Engineer: The surface in question is a helix and its neighboring loops, plus the end of another helix, on a Roadblock/LAMTOR2 domain-containing protein. An 89-residue minibinder covers it.

Target sequence: MAQIDELIKEFSEQVEQILVTSIINLEDGTPMAGFTSDEDLDINIPVAYFSEVARRTLSALEASEMGEFQDMVMSTDQYYVLMRVIPGGSYVHFLAITTKGNWGIAKILMKKYAEKFAEALP

Starting binder: SSNLTNAQLKAEVDKVRDKMKAVYLQVQGYKKAGPDAPGAKKKIEELREEMNRLGNEAYYLLDELYDRNAGDNPNVDIIAKLYKEAMRD

Predicted structure:
């Protein structure tokens, strides 16, 4: 998994205003890789909670027959929280940036890396 | 869905990139003038707002190209870098 760690680090260097990012295994909610700009932040905490958000989103879309989960953006007064399902559907790319960042540019960077992450994941 | 061809979408991304480069160069010019230069802080804020508008425009164009599986676009890295450098204090 050294490749996935290199990819998440490379991705994080391109993203302005990043707080935290991770590749989350949707099956069990564990991080496959991650990065945070805040040395005091435990990546496992947001990963645990947002993995549940992603899994419940999958369930809601299935139950509502609304199609495949592709990505989402959540805005708070401090952050944009972004998620993108990695090709194959078993993992989600999680990212939080401050509201000083541009979520559109963040989304396109996540989209650029999606296939690369898919290739590096089991 | 867009009526533009892949080539037309790529050309539109090129235009947005060029606009972002022009905004980036203006930001860098005001940064070199320093925080004490008259109006520099306000002008940088206005240019950063424009950079955000351009970033959103680039997103919609590039997102469509990715959905069409139209290949990698080298402007993703260029646009991300221009945005990052313009926003860096």
């Amino acid at each position: 998994m050294a490749q996935i760690d290199e990819l998440i680090k490379e991705f994080s260097e391109q993203v302005e205003q990043i707080l935290v990012t991770s590749i989350i295994n949707l099956e069990d909610g564990t991080p496959m890789a991650g990065f945070t700009s805040d040395e005091d932040l435990d990546i496992n905490i947001p990963v645990a909670y947002f993995s549940e958000v992603a899994r419940r989103t999958l369930s809601a879309l299935e139950a509502s027959e609304m199609g495949e989960f592709q990505d989402m953006v959540m805005s708070t007064d401090q952050y944009y929280v972004l998620m993108r399902v990695i090709p194959g559907g078993s993992y989600v790319h999680f990212l939080a940036i401050t509201t000083k960042g541009n979520w559109g540019i963040a989304k396109i960077l996540m989209k650029k890396y999606a296939e690369k992450f898919a290739e590096a994941l089991p | 869905s867009s009526n533009l061809t892949n080539a037309q979408l790529k050309a539109e991304v090129d235009k947005v990139r060029d606009k972002m480069k022009a905004v980036y160069l203006q930001v860098q010019g005001y940064k070199k003038a320093g925080p004490d230069a008259p109006g520099a802080k306000k002008k940088i804020e206005e240019l950063r707002e424009e950079m955000n508008r351009l970033g959103n425009e680039a997103y919609y164009l590039l997102d469509e190209l990715y959905d069409r599986n139209a290949g990698d676009n080298p402007n993703v890295d260029i646009i991300a870098k221009l945005y990052k450098e313009a926003m860096r204090d």

Analyst: The binder's second and third helices lie across target Asn102 to Lys112, and the third also reaches target Glu13 to Glu16. All structures and outcomes here are model predictions, so experiments might show something different.

Engineer: What does K84N do in the binder's third helix?

Analyst: Predicted binding is about the same, so the start remains the running best. The hydrogen bond from this position moves from target Glu13's backbone to Gln14's. Binder Arg88 gains a salt bridge to target Glu16, while binder Val76 leaves target Ile108.

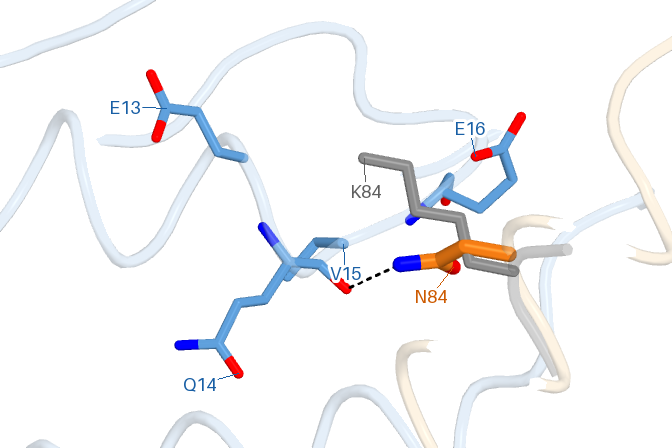
K84N beside target Glu13 to Glu16, with the old side chain gray, the new one orange and target residues blue. Each close-up shows one of several predicted models, with close polar atoms joined by dashes; a bond that most other predictions lack is treated as absent in the text.

Engineer: And N56F, in the second helix?

Analyst: The modelled interaction gets far stronger, making this the running best. The asparagine hydrogen-bonded to target Asn102, whereas the ring lies against Asn102, Trp103 and Gly104. Glycine has no side chain, so it probably leaves room for a broad, flat group.

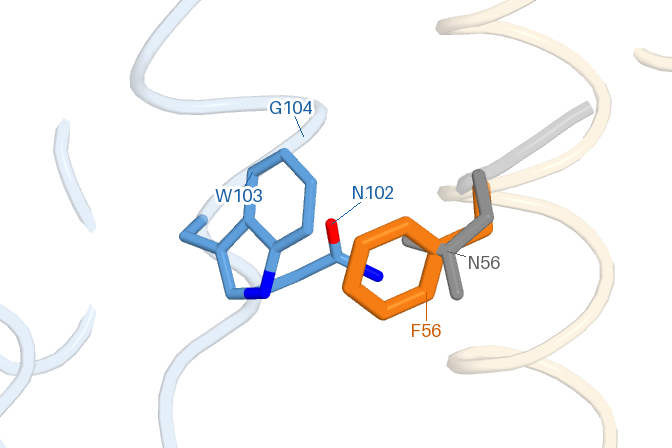
N56F with target Asn102, Trp103 and Gly104.

Engineer: What about Y66F+A80I on that background?

Analyst: It is level by the score and isn't kept. Binder Phe66 retains target Lys111 but loses Ile108 and Lys112, while binder Ile80 meets target Leu109 as alanine did. Hydrogen bonds to target Gln14 and the Asn102 backbone also disappear, at no evident net cost.

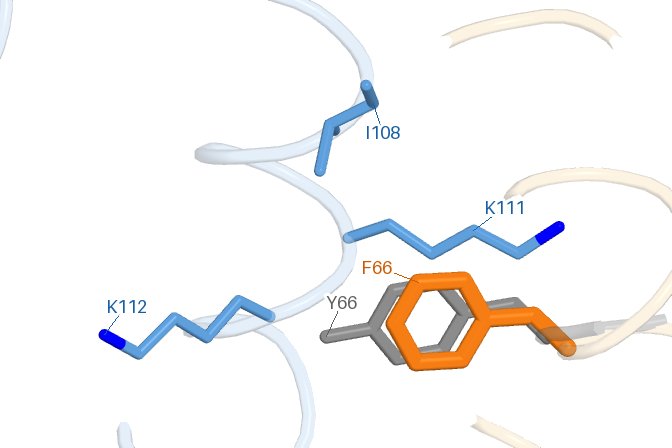
Y66F with target Ile108, Lys111 and Lys112.

Engineer: How does L62W fare?

Analyst: It is predicted to bind far worse. Binder Leu62, in the second helix, rests against target Ile108, and tryptophan may be too bulky there. The complex can't be placed reliably, so that remains an inference.

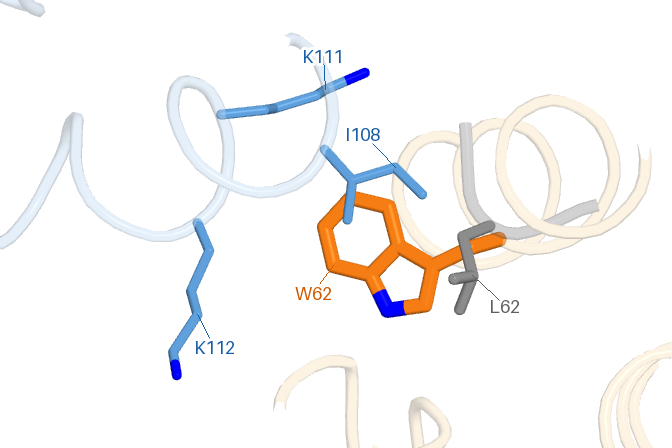
L62W with target Ile108, Lys111 and Lys112.

Engineer: What happens with F56L+D77E?

Analyst: The modelled interaction gets weaker. Binder Leu56 reaches target Asn102 and Trp103 but misses Gly104. On the third helix, Glu77 keeps the salt bridge to target Lys112 but loses the hydrogen bond to Gln14. Either mutation could be responsible.

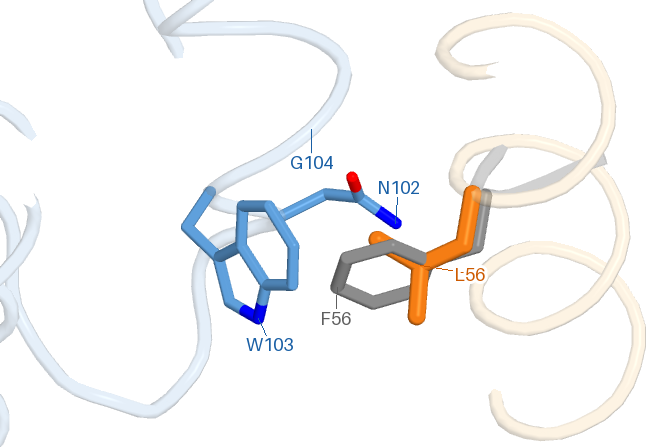
F56L with target Asn102, Trp103 and Gly104.

Engineer: And D63N+D67Y, late in the second helix?

Analyst: That design is inferior by the score. Both aspartates formed salt bridges with target Lys111. Now binder Asn63 has no lasting partner, Tyr67 turns to target Gln70, and binder Tyr66 loses target Ile108 and Lys112. Leaving Lys111 without an acidic partner is a plausible cause.

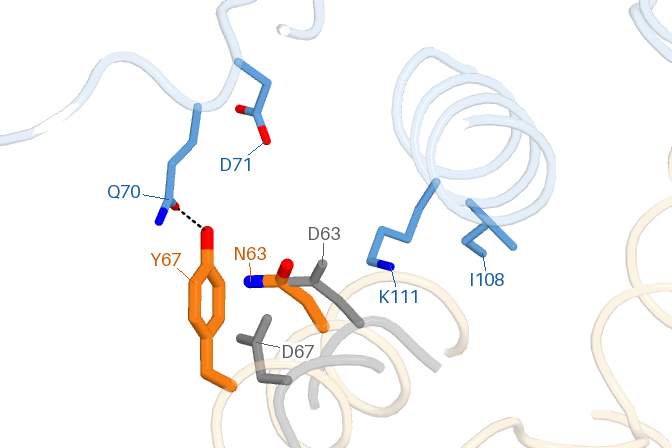
D63N+D67Y with target Gln70, Asp71, Ile108 and Lys111.

Engineer: Does N52D+R88I change anything?

Analyst: Predicted binding hardly moves, so the N56F design stands. Binder Asp52 preserves the asparagine's hydrogen bonds to target Asn102. Binder Arg88, in the terminal loop, only grazed target Glu16, so isoleucine gives up little.

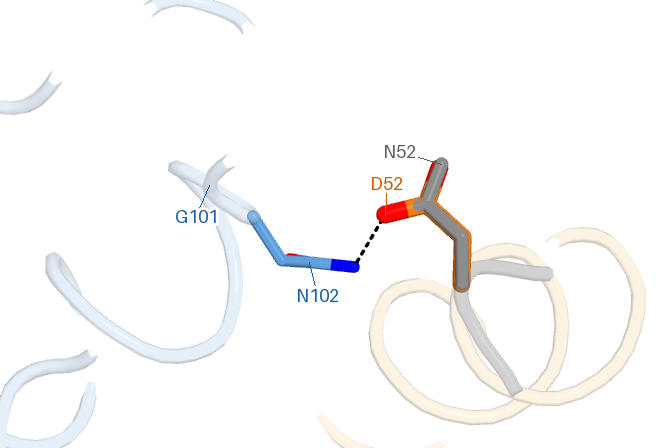
N52D with target Gly101 and Asn102.

Engineer: What about M20W+K84F?

Analyst: The modelled interaction gets much weaker. Trp20, on the binder's first helix, presses against target Ile105, which methionine only brushed. Binder Phe84 meets target Val15 and Glu16 but loses the hydrogen bond to Glu13's backbone. Crowding or that lost bond might outweigh the added packing.

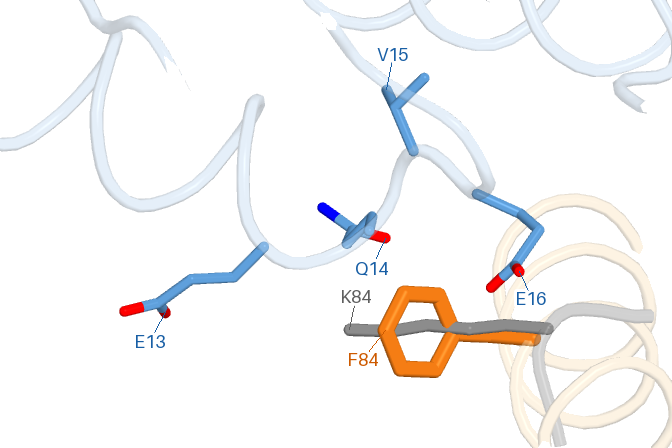
K84F with target Glu13 to Glu16.

Engineer: And V76I+Y83F, both in the third helix?

Analyst: This is predicted to bind better and becomes the running best. Binder Ile76 contacts target Ile108 as valine did. Binder Phe83 stays against target Glu16, Asn102 and Ile105, but loses the hydrogen bonds to the Lys100 and Asn102 backbone. The contacts don't explain the gain, and neither mutation can take sole credit.

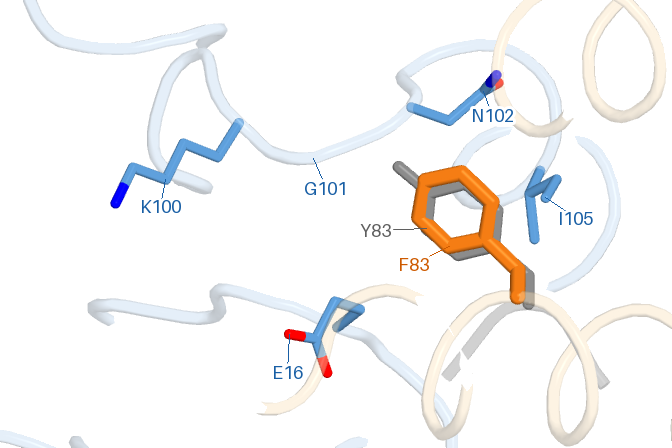
Y83F with target Glu16, Lys100, Asn102 and Ile105.

Engineer: Where does L62E+K84M land?

Analyst: It is far inferior by the score. Binder Glu62 still touches target Ile108, but puts a charge against a nonpolar side chain, which is probably costly. Binder Met84 trades the Glu13 backbone bond for packing along target Gln14 to Glu16, and may share the blame.

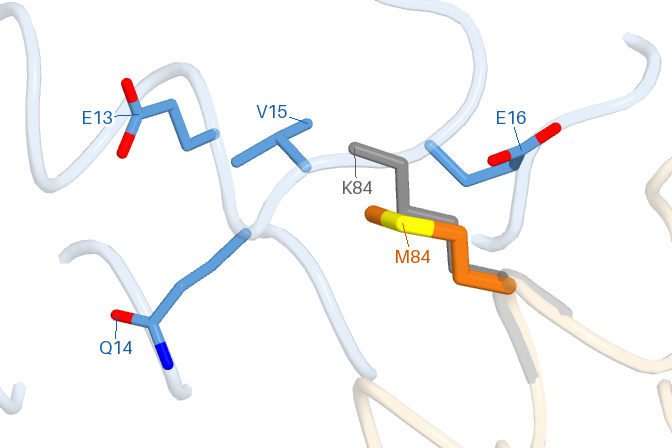
K84M with target Glu13 to Glu16.

Engineer: What does E85L do?

Analyst: The modelled interaction is essentially unchanged, and the mutation is dropped. Neither residue at this third-helix position makes lasting contact with the target.

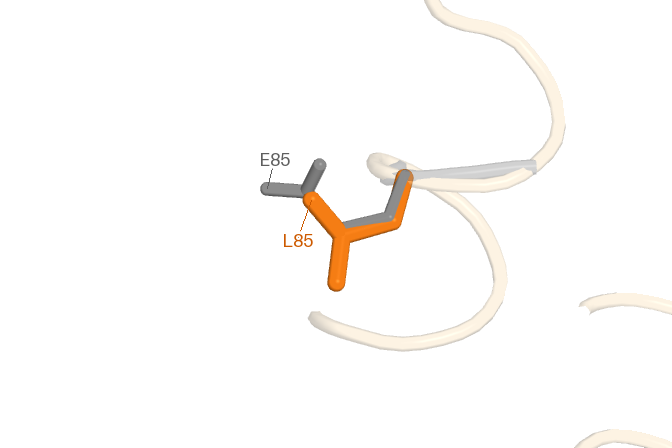
E85L, with no target residue close enough to be drawn.

Engineer: And Y59F, in the second helix?

Analyst: It ties by the score and isn't adopted. The binder's ring loses its hydrogen bond to target Lys107 but lies against Trp103, Gly104, Lys107 and Ile108. The hydroxyl appears dispensable.

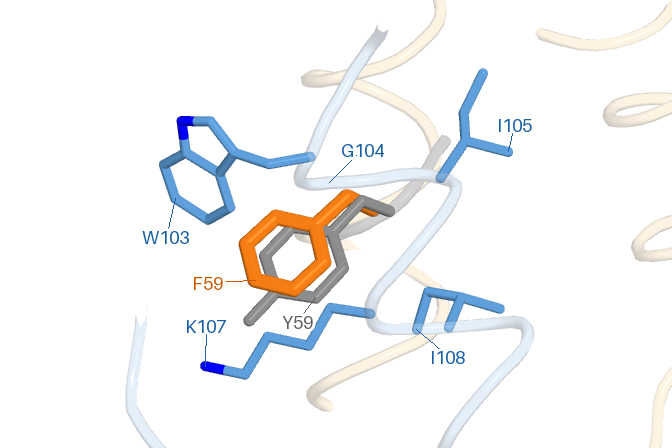
Y59F with target Trp103, Gly104, Lys107 and Ile108.

Engineer: How about D77E+A80G?

Analyst: That design is predicted to bind much worse. Binder Glu77 keeps the bridge to target Lys112, but loses the Gln14 hydrogen bond and approaches the like-charged Glu10. Binder Gly80 gives up target Leu109, and glycine tends to destabilize helices. Both could contribute.

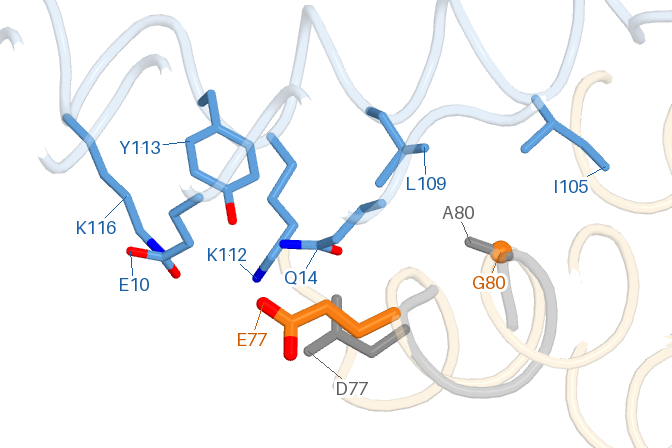
D77E+A80G with target Glu10, Gln14, Leu109 and Lys112.

Engineer: And D77S alone?

Analyst: Predicted binding holds steady, leaving the running best in place. Serine keeps the hydrogen bond to target Gln14 without the bridge to Lys112, suggesting that this bridge isn't essential.

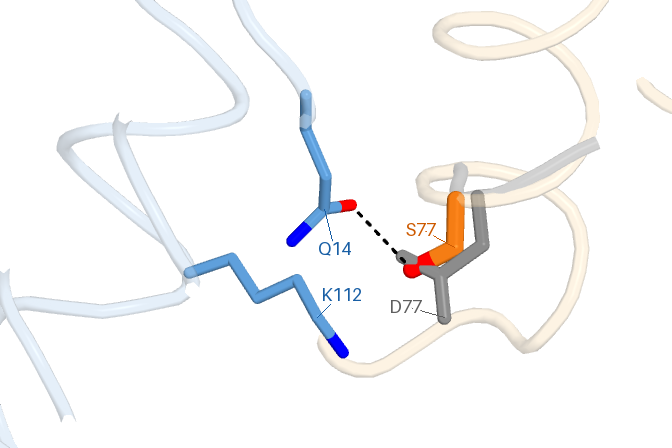
D77S with target Gln14 and Lys112.

Engineer: What comes of G55H+A80F?

Analyst: It is greatly inferior by the score, with no trustworthy binding arrangement. Gly55, in the binder's second helix, skimmed target Asn102 and Ile105, and binder Ala80 sat against target Leu109. One or both new rings probably lack room.

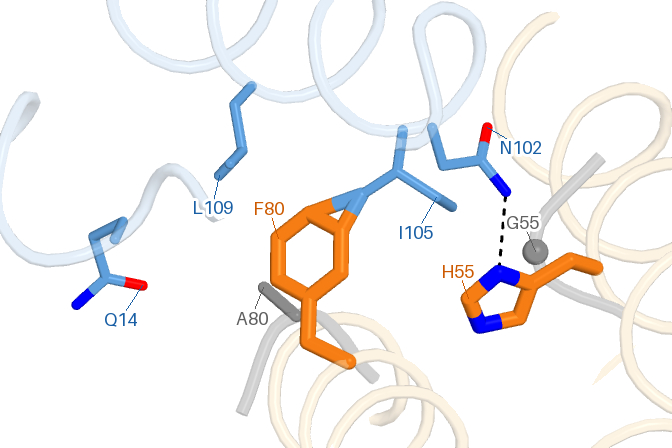
G55H+A80F with target Gln14, Asn102, Ile105 and Leu109.

Engineer: And D67W+D77K?

Analyst: The modelled interaction stays about as strong, and the pair isn't kept. Binder Trp67 loses the bridge to target Lys111, though binder Asp63 remains. Binder Lys77 pairs with target Glu10 instead of Lys112 and nears the like-charged Lys116, while binder Asp72 takes up target Lys112. The rearranged charges may compensate.

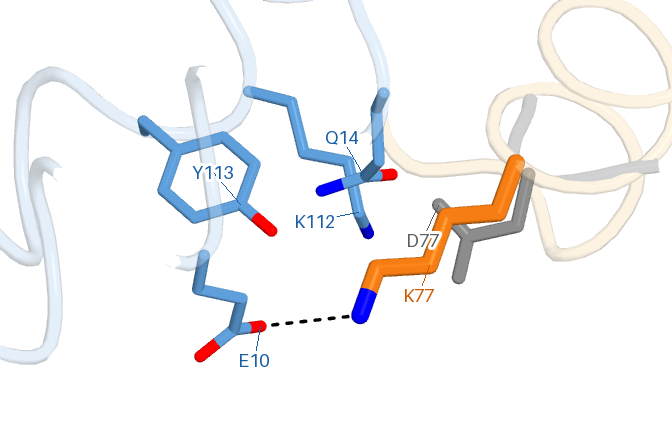
D77K with target Glu10, Gln14 and Lys112.

Engineer: What about N73D+I76V, in the third helix?

Analyst: It is superior by the score and becomes the running best. Binder Asn73 had no stable contact, whereas Asp73 lies against target Lys112. Their opposite charges may help, although no salt bridge appears. The binder's restored Val76 touches target Leu109 as well as Ile108, so the credit can't be divided.

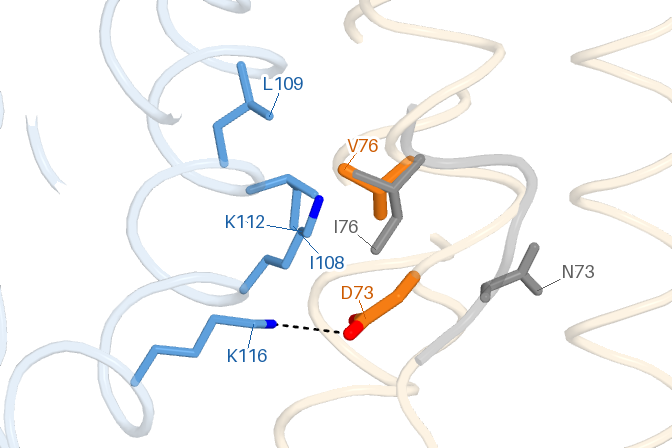
N73D+I76V with target Ile108, Leu109, Lys112 and Lys116.

Engineer: Which design is best overall?

Analyst: That last one, carrying N56F+N73D+Y83F relative to the start. It is predicted to bind far better than the starting design, with a confidently modelled interface.

Final binder: SSNLTNAQLKAEVDKVRDKMKAVYLQVQGYKKAGPDAPGAKKKIEELREEMNRLGFEAYYLLDELYDRNAGDDPNVDIIAKLFKEAMRD

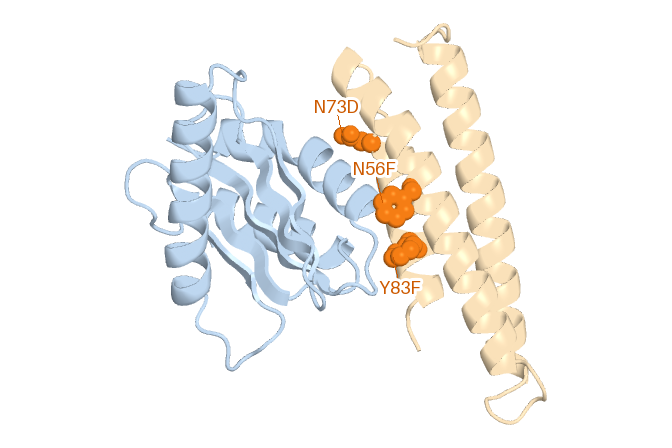
The final complex, with the target pale blue, the binder pale orange and side chains that differ from the start as orange spheres.

Engineer: So what does this target want from a binder?

Analyst: The predictions most clearly favor an aromatic ring at binder position 56, over target Asn102 to Gly104. Rings at binder 59 and 83 extend that packing, apparently without needing hydroxyls, and asparagine or aspartate at 52 hydrogen-bonds to target Asn102. Target Ile108 and Leu109 suit modest nonpolar side chains, such as binder Leu62, Val76 and Ala80.

The predictions also favor acidic residues near target Lys111 and Lys112, as at binder 63 and possibly 73, while 77 tolerates serine. At binder 84, lysine or asparagine can bond to the target backbone.

They argue against tryptophan at binder 62. With less certainty, because these mutations come in pairs, they also argue against a charge at 62, bulky rings at 20, 55 or 80, glycine at 80, glutamate at 77, nonpolar residues at 84, and removing both acids that face target Lys111.